Student: What is the target?

Tutor: PatD, a heterocyst frequency control protein from Chroococcales, or possibly one domain of it. The site is mostly helical, with exposed hydrophobic side chains flanked by charged ones.

Student: Here is the target sequence: MLPSSYKEVYQNFLEALKSLQEAEKLSTEERITAFARVEHMFQNQLLTLTDEELDPNIVSRWLPIQTELHRMFKLLATDWLFLRSSRQVSTQKERLKLFCDRIEQMSKFCRILLEETD

And the starting binder, a 77-residue minibinder: SFEEIEEAAEEFRRKLEAGEAFEELLEEFVDVAESYEGDDKEESSERAFRKAVERFDLSDKQFDIFQRFLEKFLENQ

A model of the two together, with the target as the first chain:
Amino acid sequence: MLPSSYKEVYQNFLEALKSLQEAEKLSTEERITAFARVEHMFQNQLLTLTDEELDPNIVSRWLPIQTELHRMFKLLATDWLFLRSSRQVSTQKERLKLFCDRIEQMSKFCRILLEETD
Amino acid sequence: SFEEIEEAAEEFRRKLEAGEAFEELLEEFVDVAESYEGDDKEESSERAFRKAVERFDLSDKQFDIFQRFLEKFLENQ
């Protein structure tokens, strides 16, 4: 079972991801703010989580998912740069879909961690 | 052509695996992408940059450098 402090981090991150995913309905400024929140939480909360205080059995379940979230965040940040640079509506729509699909992928991994640790 | 950008991405990958300097390799890749004049430049470039992040396991330092170059590339478009 993940410690409560880890669960709170993933719960808060999941809520930030959901807010960012709904950014399709938000202004450009609101979207920028929502992404900055996700980025800040990932860098200052998720990346600070370590395996040093975890039971080895928990590490074997947690570490692969945390590693994949790290890779997905780099892709999300790249998707974000392309989305922010969009000059045409059709390009923006395509890039927004990719961006939101990535958010959904990351959200699924967070839910696995939260559900498995019940 | 699209093939030129894809070839640059493959060359970048190969040289990186061989241990060549990351920043210099990235400059070469970006130069190819910037010089491409095909109608599909935006889509081909986007695919190649995304593949680089997706396929290479970039360190955090390499990714920071990659992001800076990508931002510069996008500003020049």

How do they meet?

Tutor: The binder's third and fourth helices cover the target's Leu75, Leu81 and Phe82, with salt bridges to its Lys74, Asp79 and Arg95. All structures and binding effects here are computational predictions, not experimental measurements. Each round mutates the parent sequence, the best binder so far.

Student: What happens with Leu58 to Val and Leu74 to Lys?

Tutor: Predicted binding is sharply reduced, and no reliable pose emerges. Leu58, in a loop, hydrogen-bonds through its backbone to target Lys74. The binder's Leu74, on helix four, covers target Leu81, Phe82 and Ser85, where a charge is probably costly.

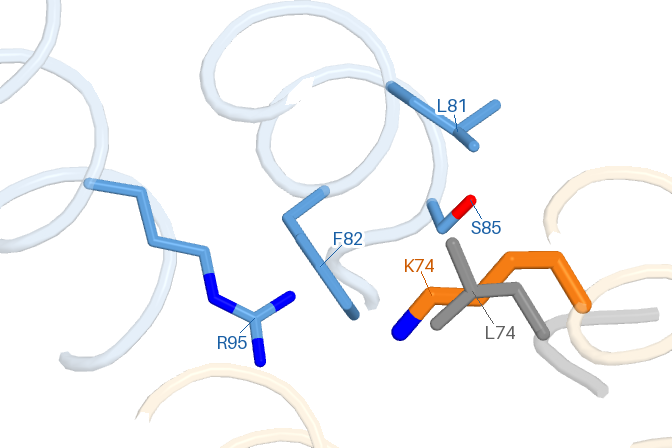
Leu74 to Lys near target Leu81, Phe82 and Ser85, with the old side chain gray, the new one orange and target residues blue. The close-ups each come from a single predicted structure, whose polar contacts are dashed; the text follows the consensus of the predictions, so the two can differ.

Student: And Arg50 to Trp with Leu74 to Phe?

Tutor: This scores far below the parent, again without a dependable pose. Tryptophan cannot make the salt bridge from Arg50, on helix three, to target Asp79, and phenylalanine may be too bulky for leucine's place.

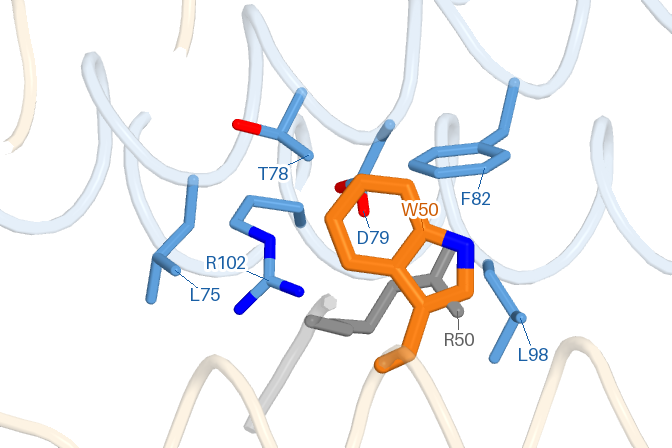
Arg50 to Trp near target Asp79, Phe82 and Arg102.

Student: What about Glu43 to Lys, Phe63 to Ile and Leu70 to Val?

Tutor: The modelled interface deteriorates greatly. Lys43 only grazes target Glu94. On helix four, Ile63 keeps target Lys74 but loses Ala77, while Val70 still meets target Leu81 and Phe82. Binder Asp57 replaces Asp60 in bridging to target Lys74, and other packing is lost, suggesting that smaller side chains unsettle the fit.

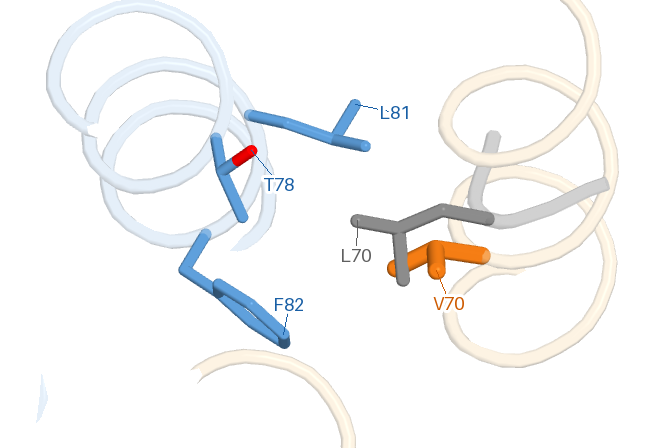
Leu70 to Val beside target Thr78, Leu81 and Phe82.

Student: Glu42 to Lys and Leu74 to Arg?

Tutor: The predicted effect is strongly negative. Position 42, on helix three, trades a salt bridge with target Arg95 for a like charge near target Arg87. Arg74 leaves target Leu81 and Phe82 and approaches Arg84, so both new charges probably meet repulsion.

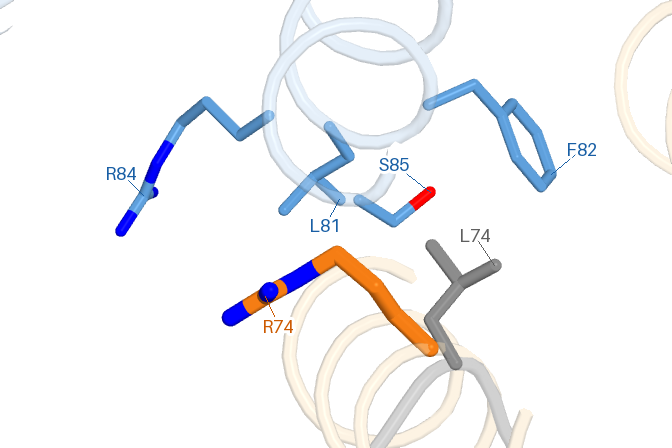
Leu74 to Arg beside target Leu81, Phe82, Arg84 and Ser85.

Student: How do Glu42 to Tyr and Gln77 to His fare?

Tutor: The variant is predicted to bind much more weakly. Tyr42 merely brushes target Arg95, without the salt bridge. At the binder's tail, His77 lacks the backbone hydrogen bond Gln77 makes to target Arg87. Either loss could matter.

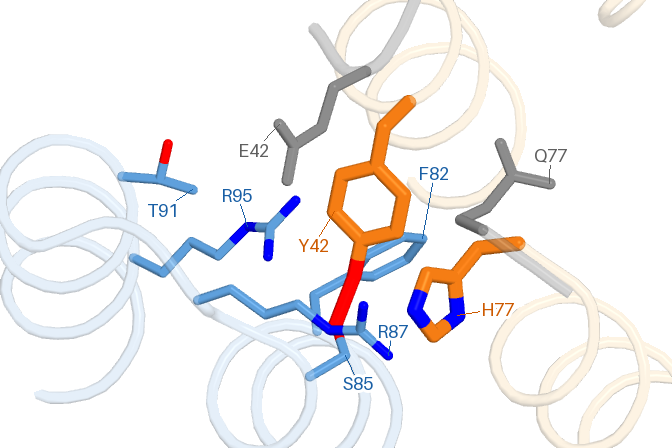
Glu42 to Tyr and Gln77 to His near target Arg87 and Arg95.

Student: What of Glu43 to Lys with Gln67 to Glu?

Tutor: Predicted binding is improved, and this becomes the parent sequence. Lys43, on helix three, brushes target Glu94, where Glu43 has no steady contact. Position 67, on helix four, touches target Ala77 and Leu81 lightly before and after, and binder Phe66 replaces Val53 against target Thr78. Better charge matching is plausible, but these faint contacts explain little.

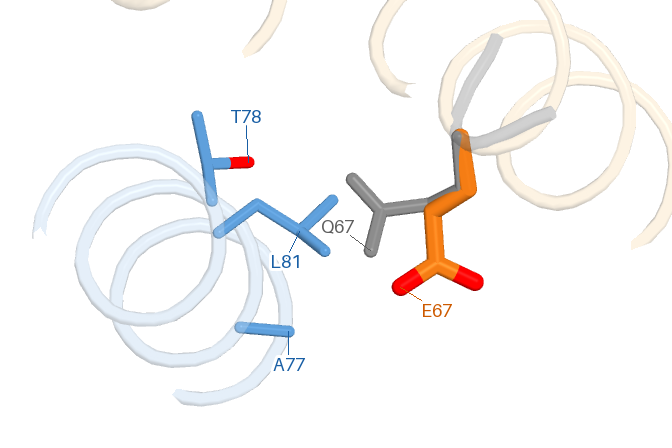
Gln67 to Glu near target Ala77, Thr78 and Leu81.

Student: From that parent, Glu54 to Tyr, Asp60 to Met and Gln77 to Glu?

Tutor: It scores below the parent. Tyr54 keeps target Leu75 and adds Arg71 and a hydrogen bond to Glu68. Met60 reaches target Phe42 and Leu47, but gives up aspartate's hydrogen bond to His70 and salt bridge to Lys74. Position 77 skims target Arg87 either way. The new packing may not repay the lost polar bonds.

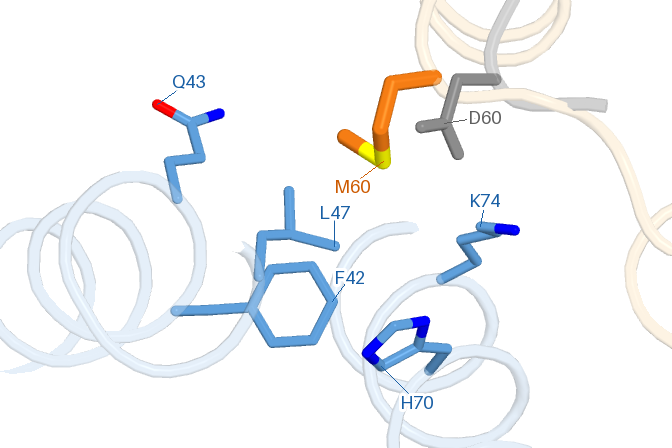
Asp60 to Met among target Phe42, Leu47, His70 and Lys74.

Student: Glu71 to Ala and Leu74 to Met?

Tutor: The modelled interface deteriorates. Both helix-four positions lose target Leu81, though Met74 retains target Phe82 and Ser85. Binder Lys43 gains a salt bridge to target Glu94, apparently too little compensation for uncovering that leucine.

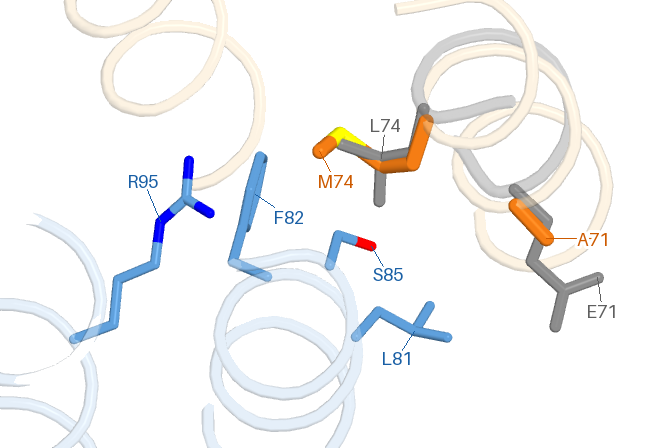
Leu74 to Met and Glu71 to Ala near target Leu81, Phe82 and Ser85.

Student: What do Glu46 to Lys, Phe63 to Ile and Leu70 to Lys do?

Tutor: Predicted binding is greatly reduced, and the pose is uncertain. Glu46, on helix three, lies against target Phe82 and pairs with Arg95, which would likely repel lysine. Lys70 would bring charge to target Leu81 and Phe82, and Ile63 removes a ring from target Lys74 and Ala77.

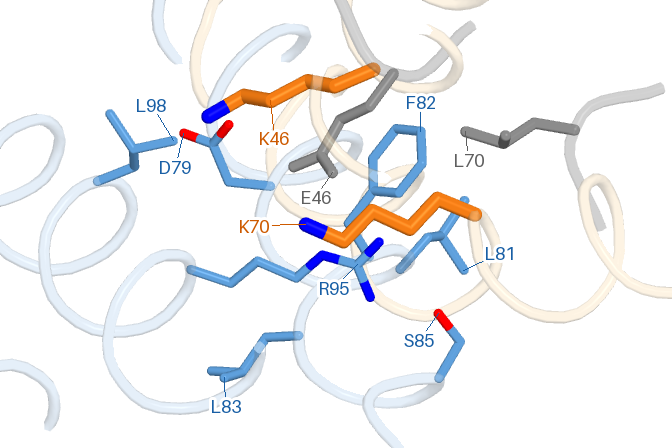
Glu46 to Lys and Leu70 to Lys, laid onto the parent's pose, near target Leu81, Phe82 and Arg95.

Student: And Arg50 to Thr, Glu67 to Gln and Glu71 to Ala?

Tutor: The predicted effect is negative. Thr50 loses the bridge to target Asp79, and Ala71 hardly reaches target Leu81. The restored Gln67 hydrogen-bonds to target Thr78 and the backbone of Ala77, but that seems not to offset the shortened side chains.

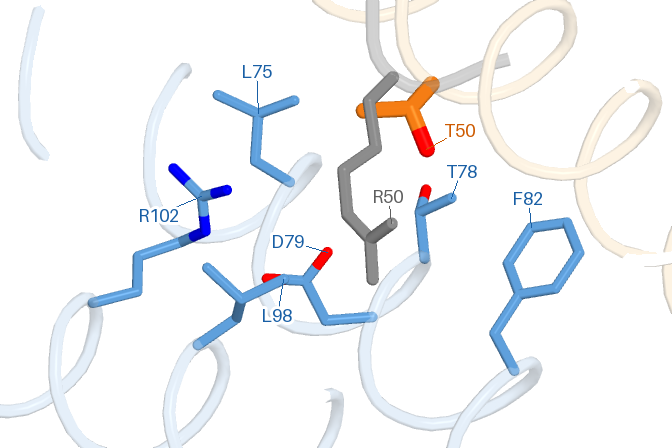
Arg50 to Thr near target Leu75, Thr78, Asp79 and Phe82.

Student: How about Leu16 to Tyr, Glu46 to Gln and Arg50 to Thr?

Tutor: This is predicted to bind more weakly. Position 16, on helix one, stays clear of the target. Gln46 keeps target Phe82 but turns the Arg95 salt bridge into a hydrogen bond, and Thr50 only grazes target Asp79. Weaker charge pairing is a likely cause.

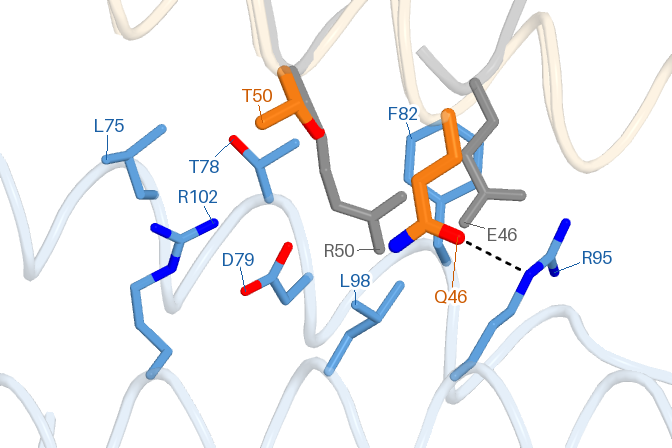
Arg50 to Thr and Glu46 to Gln near target Asp79, Phe82 and Arg95.

Student: Glu46 to Leu with Leu70 to Met?

Tutor: The pair scores well below the parent, with no trustworthy pose. Leucine cannot pair with target Arg95 as Glu46 does, and flexible methionine may fit target Leu81 and Phe82 less snugly than Leu70.

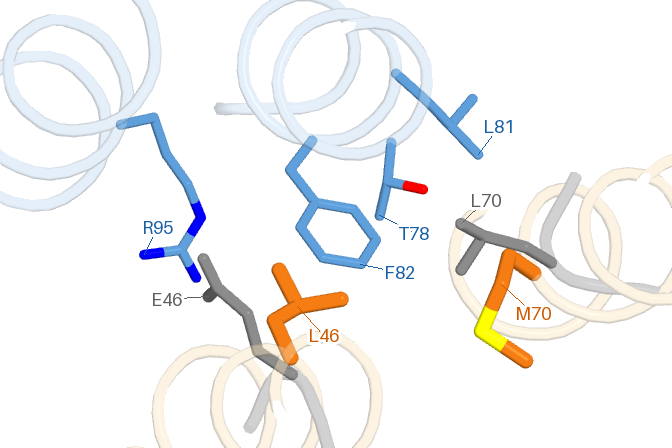
Glu46 to Leu and Leu70 to Met near target Leu81, Phe82 and Arg95.

Student: What comes of Phe63 to His and Phe66 to Leu?

Tutor: The modelled interface deteriorates markedly. His63 hydrogen-bonds to target Thr78 and the backbone of Lys74, but loses packing on Ala77. Leu66 drops phenylalanine's contact with target Thr78, and binder Leu74 leaves target Leu81. The phenyl rings may help seat helix four.

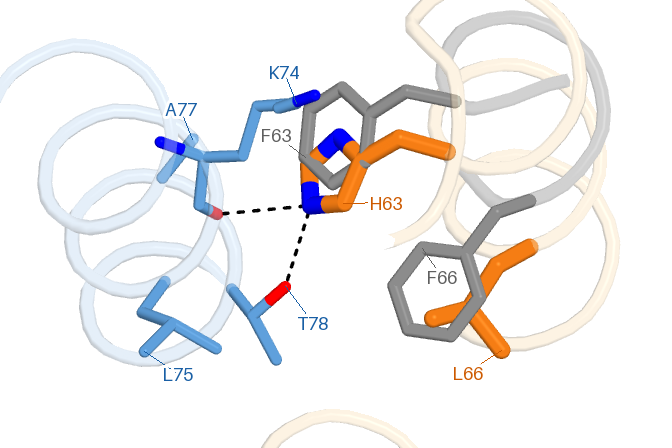
Phe63 to His and Phe66 to Leu near target Lys74, Ala77 and Thr78.

Student: Leu70 to Arg and Glu71 to Lys?

Tutor: The predicted effect is heavily negative, and no convincing pose forms. Both original residues rest on target Leu81, and Leu70 also meets Phe82. Two positive charges probably suit this hydrophobic patch poorly.

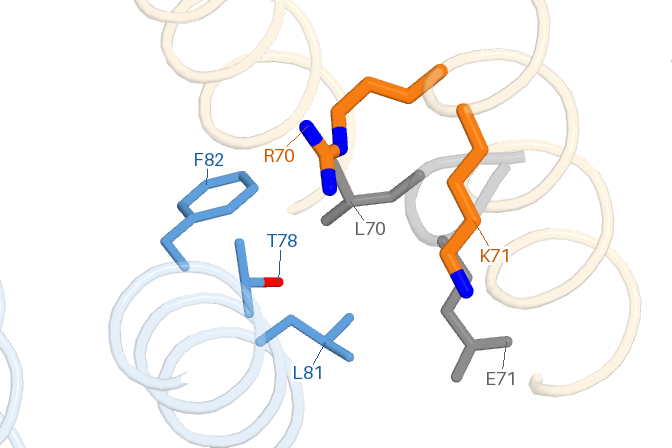
Leu70 to Arg and Glu71 to Lys beside target Leu81 and Phe82.

Student: What about Glu46 to Tyr and Arg50 to Lys?

Tutor: The design is predicted to bind far more weakly. Tyr46 lies against target Phe82, Arg95 and Leu98 and hydrogen-bonds to Asp79, but forfeits the Arg95 salt bridge. Lys50, like arginine, bridges to target Asp79 near Arg102. That points toward losing Glu46, although the two mutations are not separated.

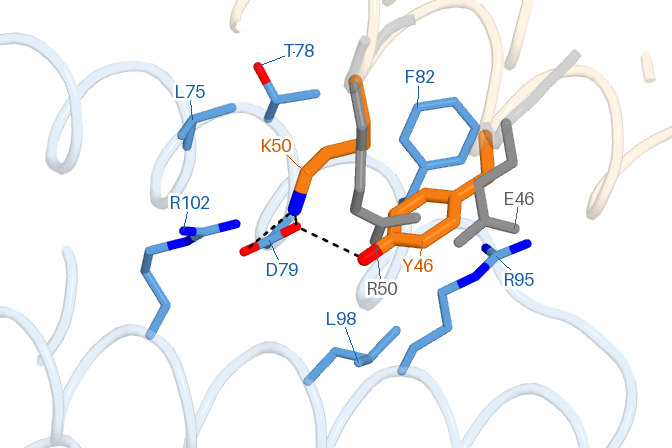
Arg50 to Lys and Glu46 to Tyr near target Asp79, Phe82, Arg95 and Leu98.

Student: Arg50 to Gln, Phe63 to Tyr and Glu67 to Ile?

Tutor: Predicted binding is much reduced. Gln50 loses target Asp79. Tyr63, like histidine earlier, swaps packing on target Ala77 for hydrogen bonds to Thr78 and the Lys74 backbone. Ile67 settles against target Leu81, yet these new contacts seem a poor exchange.

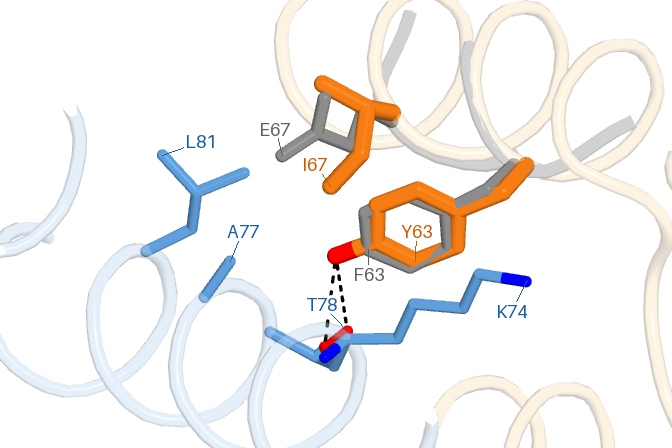
Phe63 to Tyr and Glu67 to Ile near target Lys74, Ala77, Thr78 and Leu81.

Student: And Ala9 to Leu, Ala21 to Asp and Ser45 to Gln?

Tutor: The modelled interface improves, so all three are kept. They sit in helix one, a loop and helix three, respectively, with no steady target contact before or after. Elsewhere, binder Lys43 bridges to target Glu94 and Glu67 packs against target Leu81, while Phe66 leaves target Thr78. Any benefit is presumably indirect, perhaps through the binder's fold.

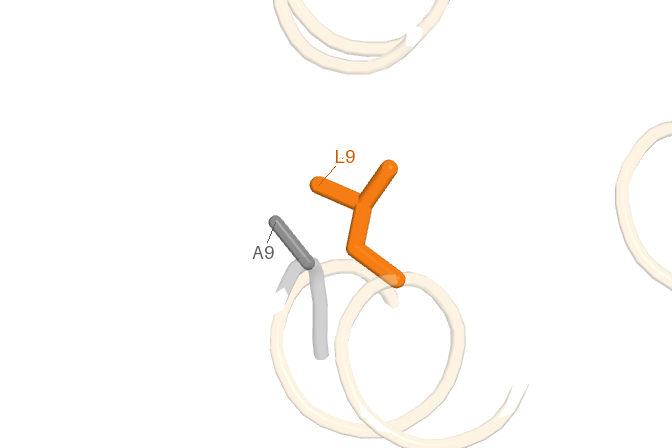
Ala9 to Leu, with no target residue close enough to be drawn.

Student: Which design is best overall?

Tutor: That last one, carrying Leu9, Asp21, Lys43, Gln45 and Glu67. It scores above the start, with a confidently modelled interface: SFEEIEEALEEFRRKLEAGEDFEELLEEFVDVAESYEGDDKEKSQERAFRKAVERFDLSDKQFDIFERFLEKFLENQ

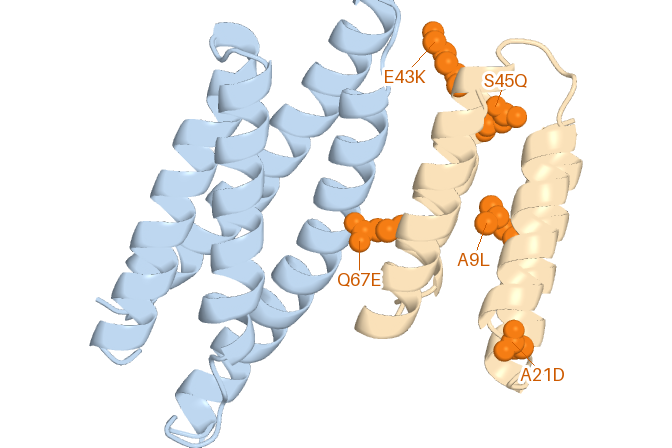
The final complex, with the target pale blue, the binder pale orange and side chains that differ from the start as orange spheres.

Student: So what does this target want from a binder?

Tutor: The predictions favor a hydrophobic center with matched charges around it, though mutations always come in groups, so individual roles are inferred. Binder Phe49, Leu70 and Leu74 cover the target's Leu81 and Phe82 patch, with Glu67 and Glu71 long enough to reach its edge. Binder Val53 and Glu54 meet target Leu75, and Phe63 lies against target Lys74 and Ala77.

Around them, the predictions favor acids at binder positions 42 and 46 for target Arg95, aspartate at 60 for target His70 and Lys74, arginine at 50 for target Asp79, and lysine at 43 for target Glu94. They argue against positive charge or reshaped side chains at 70 and 74, smaller or more polar replacements for Phe63, and trading established salt bridges for extra packing.